Fitting a nanobody to a bacterial DUF971 domain-containing protein

A surface that mixes hydrophobic side chains with charges and backbone polar groups poses a chemical problem: a binder must cover the greasy parts without cutting the polar ones off from water and leaving them unpaired. The site considered here, on a bacterial DUF971 domain-containing protein, is such a surface. All structures and outcomes are computed rather than measured, with each effect drawn from comparing predicted interfaces.

Target sequence: MDPKQIDTDDQGRLRISWKDGQTTHYTPRQLRLACPCAQCVEEWTGAKLLDPDTVPENILLLETELVGRYALNFKWSDFHSTGIFSFDMLRRMAGLEP

Starting nanobody: QVQLVETGGGLVQAGGSLRLSCVASGGSVIIKAMGWFRQAPGKERDFVAGIVIRSGSTYYQDSVKGRFTISRDNAKNTVYLQMNSLKPEDTAVYYCKALVRRYGRGDKAYFVWGRGTLVTVSS

This is the structural model for those sequences.
Amino acid sequence: MDPKQIDTDDQGRLRISWKDGQTTHYTPRQLRLACPCAQCVEEWTGAKLLDPDTVPENILLLETELVGRYALNFKWSDFHSTGIFSFDMLRRMAGLEP
Amino acid sequence: QVQLVETGGGLVQAGGSLRLSCVASGGSVIIKAMGWFRQAPGKERDFVAGIVIRSGSTYYQDSVKGRFTISRDNAKNTVYLQMNSLKPEDTAVYYCKALVRRYGRGDKAYFVWGRGTLVTVSS
């Protein structure tokens, strides 16, 4: 399912309006803790490498960028930027079908 | 092309203070965030402190909280790191890092590193 619009709400959350009419919201901390990159998740086991205690409670989402036509990349205020969040992943995080 | 230049490193006795500066120059850019990392011999670069330019929010590694203060001068595109109560374990090369965006349609934000400044804290 493709997004129709991607923006940030007045609370600093990522907001996605989907073409099926659904709207989802994600806090910066929710996204940061879920980062799927090789620095945050061990590739072979799927074990979390990221220590949640190293992620500030006040973490901010500084930049959102499209990756191809299928995903987003984020830059956070802790200077992390290596995660690729597919739209399928973002829908599953919100309890929606891909 | 944006360049970051660090100054203020040097040798200081334990318990002393130093103030690092990082000046951003070059290019027509918006600076979104600036921060400091450090690399001790044989170690990876570790985050020390950061500041988000628009909001002014500051972030610190736990081991430096209460001792180090990050600040900025908007007019000079400069970020400072005031380091107080220095310890031998603070000895490292300190690097400035910035998240910048060039003016222009479609430009993406990217990171820039400085060349580093050496801080040595003797016992």

Numbering runs sequentially along each chain, without an antibody scheme. At the start, binder residues A33, F37, F47, K97 and F111 surround F79 in a target loop. Binder V52 lies against target L60, L99 against target L62 and K75, and Y59 against target P56, N58 and S77. Binder K32 and R101 form salt bridges with target E63.

The first mutant, A109Y, ranks worse than the start. This CDR3 alanine rests against target E63, and with tyrosine there the binder cannot be placed reliably. A bulky ring may not fit so close to the target strand. Alanine stays.

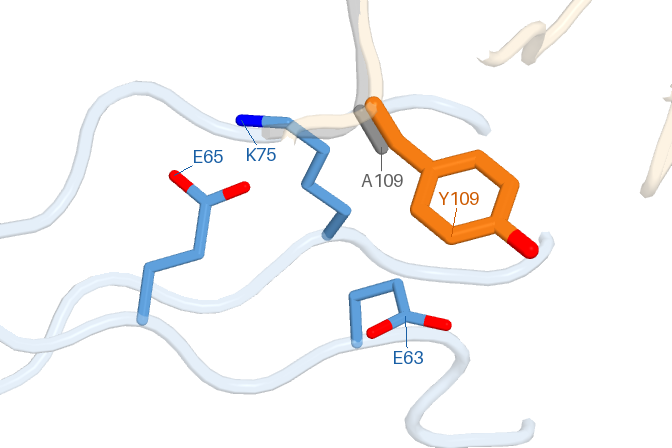
A109Y near target E63, E65 and K75, with the old side chain gray, the new one orange and target residues blue. Throughout, dashed lines are the polar contacts of just the one model drawn; the description keeps to bonds found in a majority of the models.

S55V/Y103R/K108R ranks far better. In CDR2, position 55 only grazes target L60 as either serine or valine. In CDR3, position 103 has no lasting contact before or after, and arginine at 108 lies against target E65 as lysine does. These contacts do not explain the gain, and no single swap can take the credit. All three are carried forward in the best design so far.

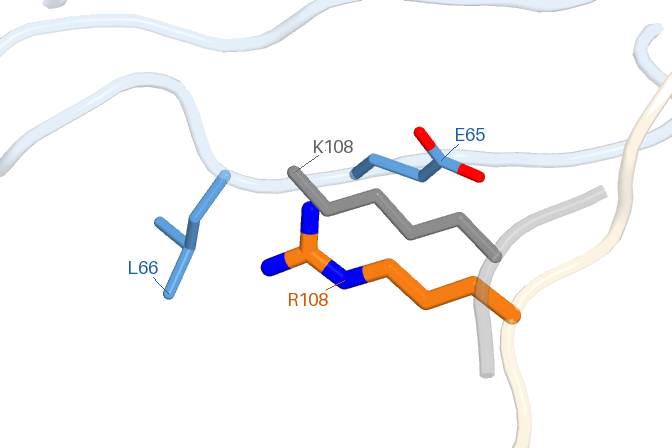
K108R beside target E65 and L66.

For G35R/A109F/F111P, the predicted effect is strongly negative. Beforehand, G35 in CDR1 brushes target F79, A109 meets target E63, and F111 in CDR3 covers target K75, F79 and S81. The mutant has no dependable binding arrangement. Enlarging two small residues while trading an aromatic ring for proline could cause both crowding and lost packing, but these effects cannot be separated.

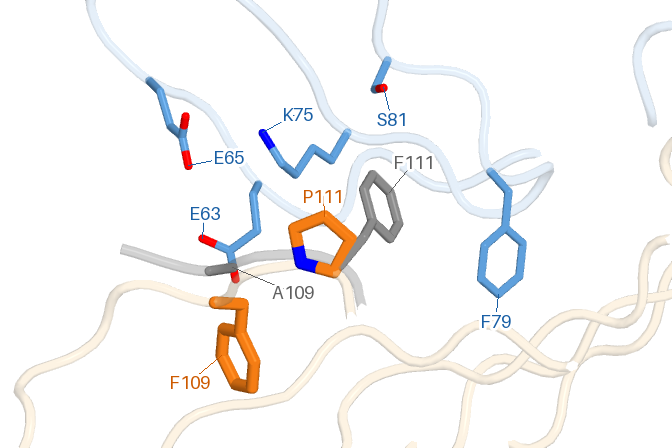
F111P and A109F, laid onto the earlier design's pose, with target E63, E65, K75, F79 and S81.

L99I ranks about level with the best design so far. The CDR3 leucine touches target L62 and K75, whereas isoleucine, which branches nearer the backbone, touches target F79. Meanwhile, binder A109 gains packing and a backbone hydrogen bond with target K75. The gains and losses seem to cancel, and leucine is retained.

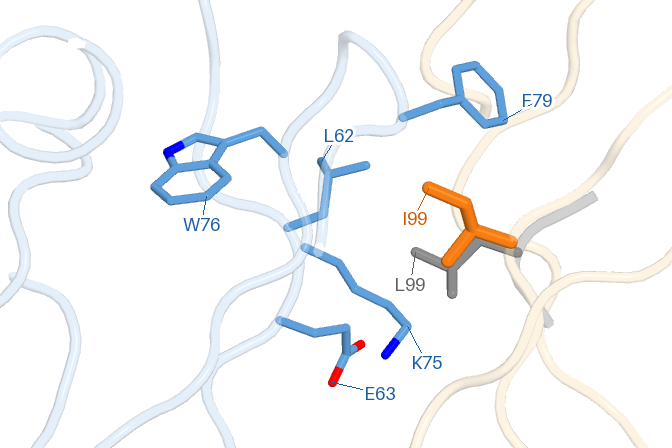
L99I among target L62, E63, K75, W76 and F79.

K32W/G35S/R101Y is predicted to bind much more weakly. K32 in CDR1 and R101 in CDR3 both pair with the negative charge of target E63, which neutral aromatics cannot balance. Serine also adds bulk at position 35, near target F79. Any of these changes may contribute, and the modelled complex is too uncertain to show new contacts.

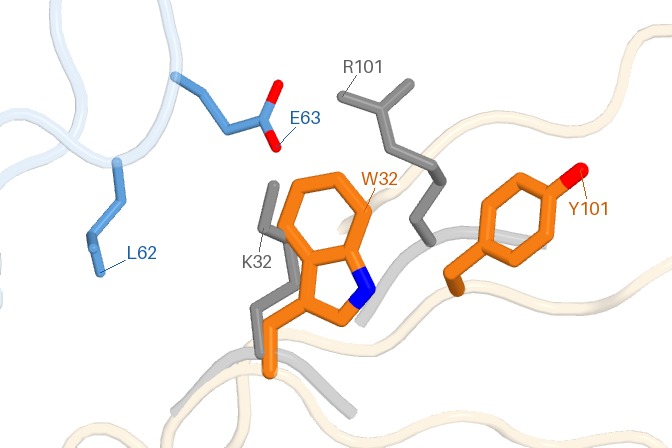
K32W and R101Y, overlaid on the earlier pose, with target L62 and E63.

R101Y alone is inferior by the score. The salt bridge to target E63 disappears, and tyrosine finds no stable partner. Binder F111 also loses touch with target S81, although binder K32 gains a hydrogen bond to the backbone of target L62. Charge pairing at 101 therefore appears useful, though its loss alone falls short of the previous mutant's large drop.

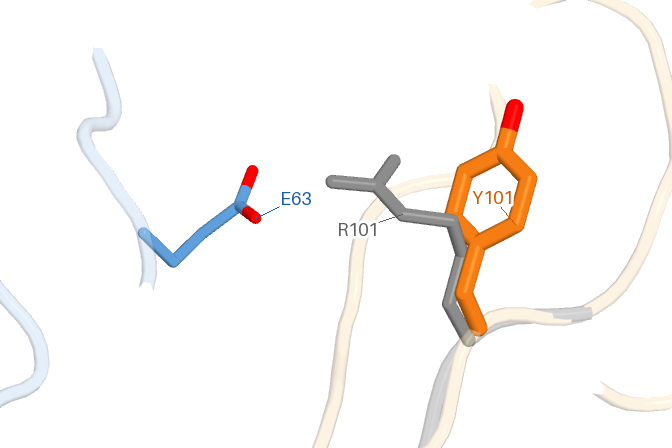
R101Y next to target E63.

With K97F, the design ranks far worse. This CDR3 lysine lies against target F79, and the mutant yields no trustworthy placement. Pairing two rings can sound attractive, but lysine already offers a flexible hydrocarbon chain and a positive charge, both compatible with an aromatic face. A rigid ring may crowd that space.

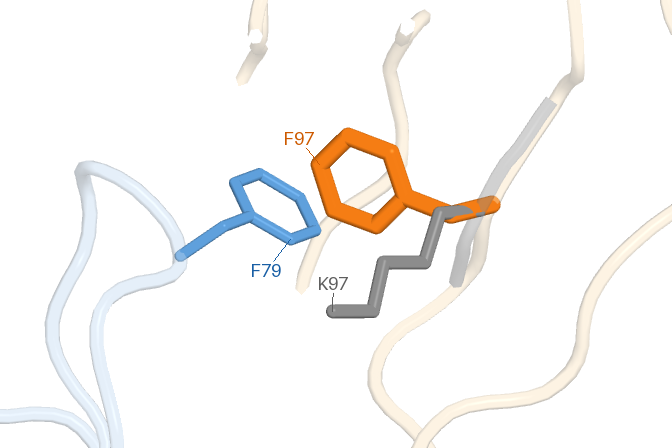
K97F, superimposed on the earlier pose, with target F79.

Y59F has a negative predicted effect. The CDR2 tyrosine hydrogen-bonds to target S77 and the backbone of target N58. Phenylalanine keeps the packing against target P56, N58 and S77, and extends it to I59 and L60, but lacks the hydroxyl and loses those bonds. Extra hydrophobic contact apparently does not repay the loss.

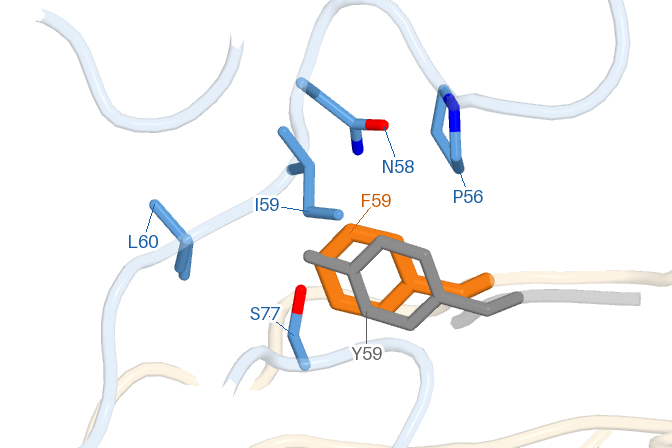
Y59F with target P56, N58, I59, L60 and S77.

The mutant Y59N/K97T/L99T is far inferior by the score. It shortens side chains that reach three parts of the target: the patch around N58 and S77, the F79 ring, and L62 with K75. No convincing complex emerges. Small polar replacements probably leave gaps, though the blame cannot be divided among them.

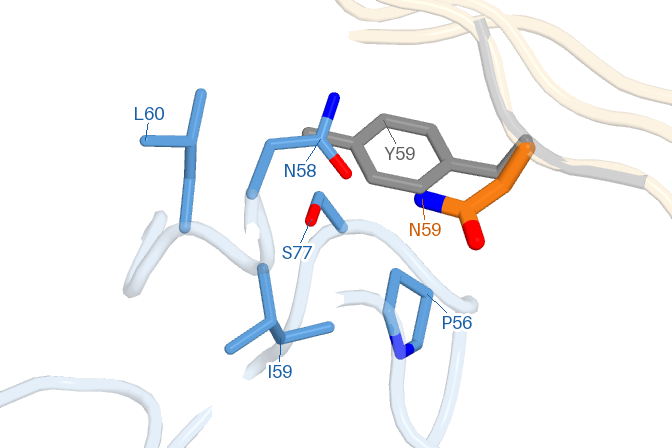
Y59N, placed on the earlier pose, with target P56, N58, I59, L60 and S77.

S57Q is predicted to bind more tightly. Serine at this CDR2 position hardly reaches target N58 and L60. Glutamine settles against both and hydrogen-bonds to the N58 backbone, while binder Y59 picks up contact with target I59. The longer side chain seems to bring its amide within reach of a partner too distant for serine. This swap joins the best design so far.

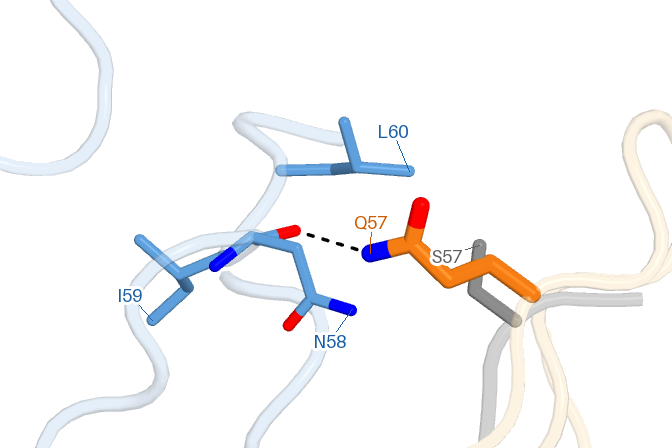
S57Q alongside target N58, I59 and L60.

Y59Q, made on that background, ranks worse. Glutamine still touches target P56 and S77, keeps the S77 hydrogen bond and adds one to the backbone of target D78. However, it gives up packing with target N58 and I59 and the bond to the N58 backbone. Together with Y59F, this suggests that the position benefits from both tyrosine's ring and its polar tip.

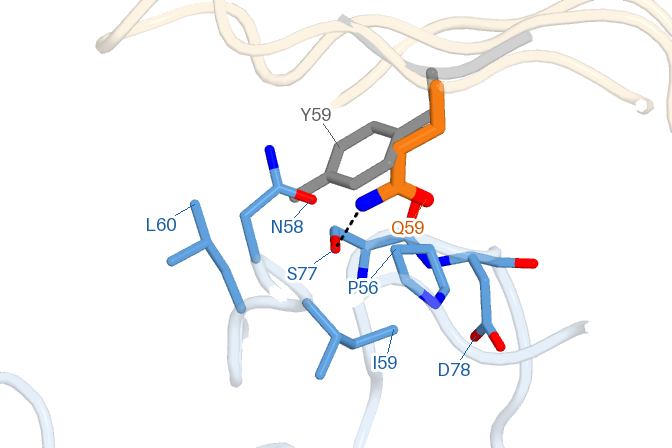
Y59Q with target P56, N58, I59, L60, S77 and D78.

The predicted effect of A33L is strongly positive. Alanine in CDR1 contacts only target F79, while leucine also reaches target L62 and S77. It plausibly fills a vacant space and buries more hydrophobic surface, outweighing the contact that binder Y59 loses with target I59. L33 is carried forward.

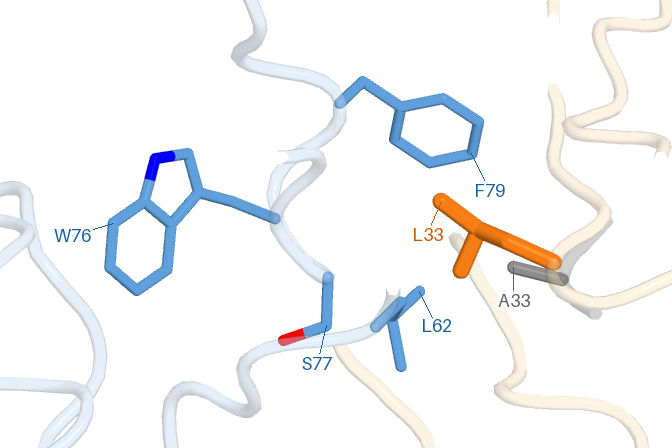
A33L amid target L62, W76, S77 and F79.

R108K, which reverses an earlier swap, leaves the ranking essentially unchanged. By this stage, arginine packs against target E65, forms a salt bridge with it and hydrogen-bonds to the backbone of target L66. Lysine keeps only the packing, while binder K32 gains a hydrogen bond to the backbone of target L62. Richer contacts at one residue need not mean a better design. Arginine remains.

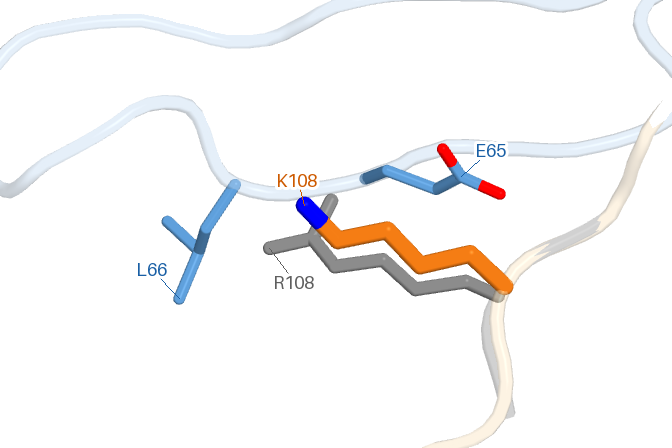
R108K beside target E65 and L66.

L33K/M34I/L99R ranks far worse. Binder L33 and L99 both lean on target L62, while M34 in CDR1 only skims target F79. The mutant's position on the target is unresolved. Placing charges against a hydrophobic patch is likely costly, and arginine at 99 may also be repelled by target K75, but none of these swaps is tested alone.

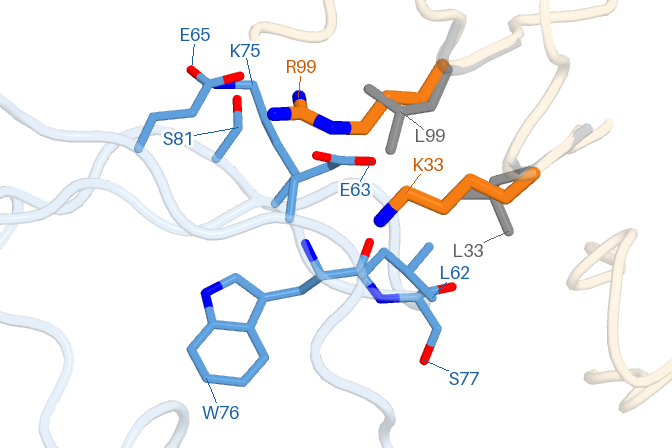
L33K and L99R, laid onto the earlier pose, with target L62, E63, E65, K75, W76, S77 and S81.

G35A is predicted to bind far more weakly. Glycine makes only glancing contact with target F79, yet adding a methyl group leaves no reliable bound arrangement. Its value may lie in leaving room for that ring or the binder side chains around it. This sensitivity could also contribute to the earlier results with G35R and G35S.

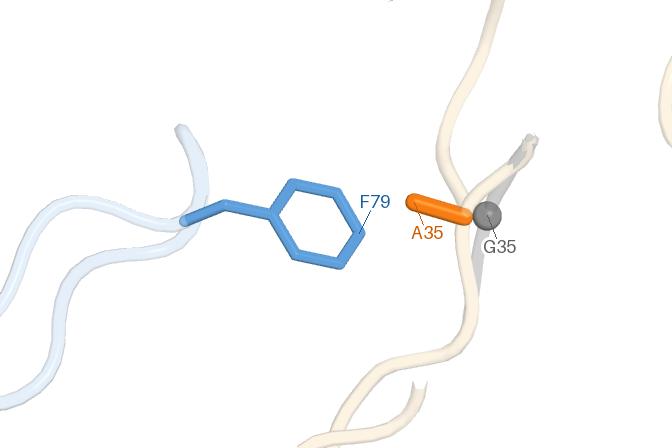
G35A, overlaid on the earlier pose, near target F79.

Y59E/K97W/L99D has a large negative predicted effect. It removes the tyrosine that bonds to target N58 and S77, puts a bulky ring near target F79, and replaces the leucine against target L62 and K75 with an acid. New contacts cannot be read with confidence, but crowding and buried charge are plausible causes.

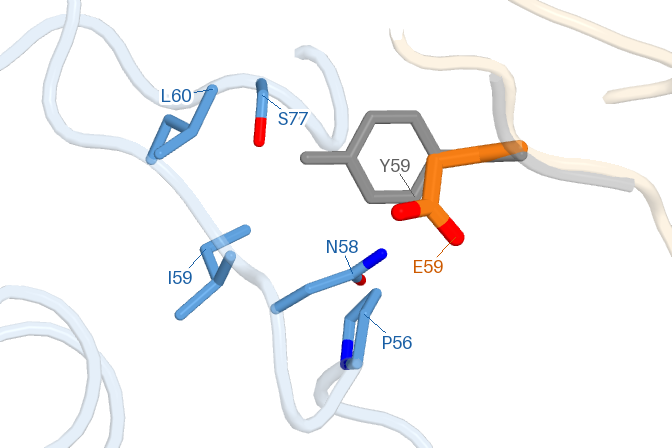
Y59E, set on the earlier pose, with target P56, N58, I59, L60 and S77.

By itself, Y59E is far inferior by the score. Glutamate retains contact only with target P56, losing the packing and hydrogen bonds at target N58 and S77. Binder V52 also parts from target L62. This swap suffices for a large drop, and since neutral glutamine costs less, the negative charge is probably part of the problem.

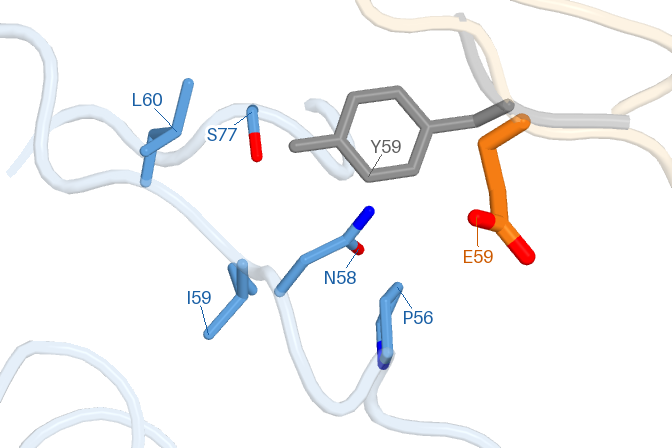
Y59E among target P56, N58, I59, L60 and S77.

The best design overall carries A33L/S55V/S57Q/Y103R/K108R. It ranks far better than the start, and its interface is predicted with confidence.

Final sequence: QVQLVETGGGLVQAGGSLRLSCVASGGSVIIKLMGWFRQAPGKERDFVAGIVIRVGQTYYQDSVKGRFTISRDNAKNTVYLQMNSLKPEDTAVYYCKALVRRRGRGDRAYFVWGRGTLVTVSS

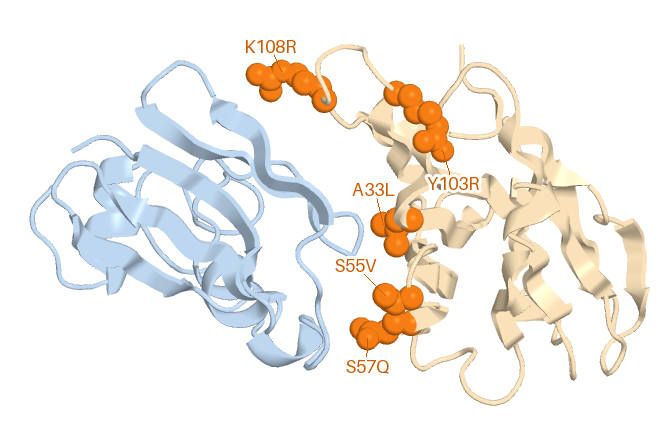
The whole final complex, with the target pale blue, the binder pale orange and side chains that differ from the start as orange spheres.

The predictions favor a binder that encloses target F79 with L33, K97, F111 and the framework residues F37 and F47, while keeping glycine at 35. Leucine at 33 extends this packing to target L62 and S77, and position 99 accepts leucine or isoleucine. Around target N58, L60 and S77, they favor hydrophobic V52 together with side chains that both pack and hydrogen-bond: glutamine at 57 and tyrosine at 59. Opposite target E63 and E65, the favored design presents positive charges at 32, 101 and 108, with lysine and arginine about equal at 108.

The same predictions argue against even a small side chain at binder position 35, aromatic rings at 97 or 109, trading away the salt bridge at 101, and replacing Y59, especially with an acid. Charges at 33 and 99 also look unfavorable, although that evidence comes only from combined swaps.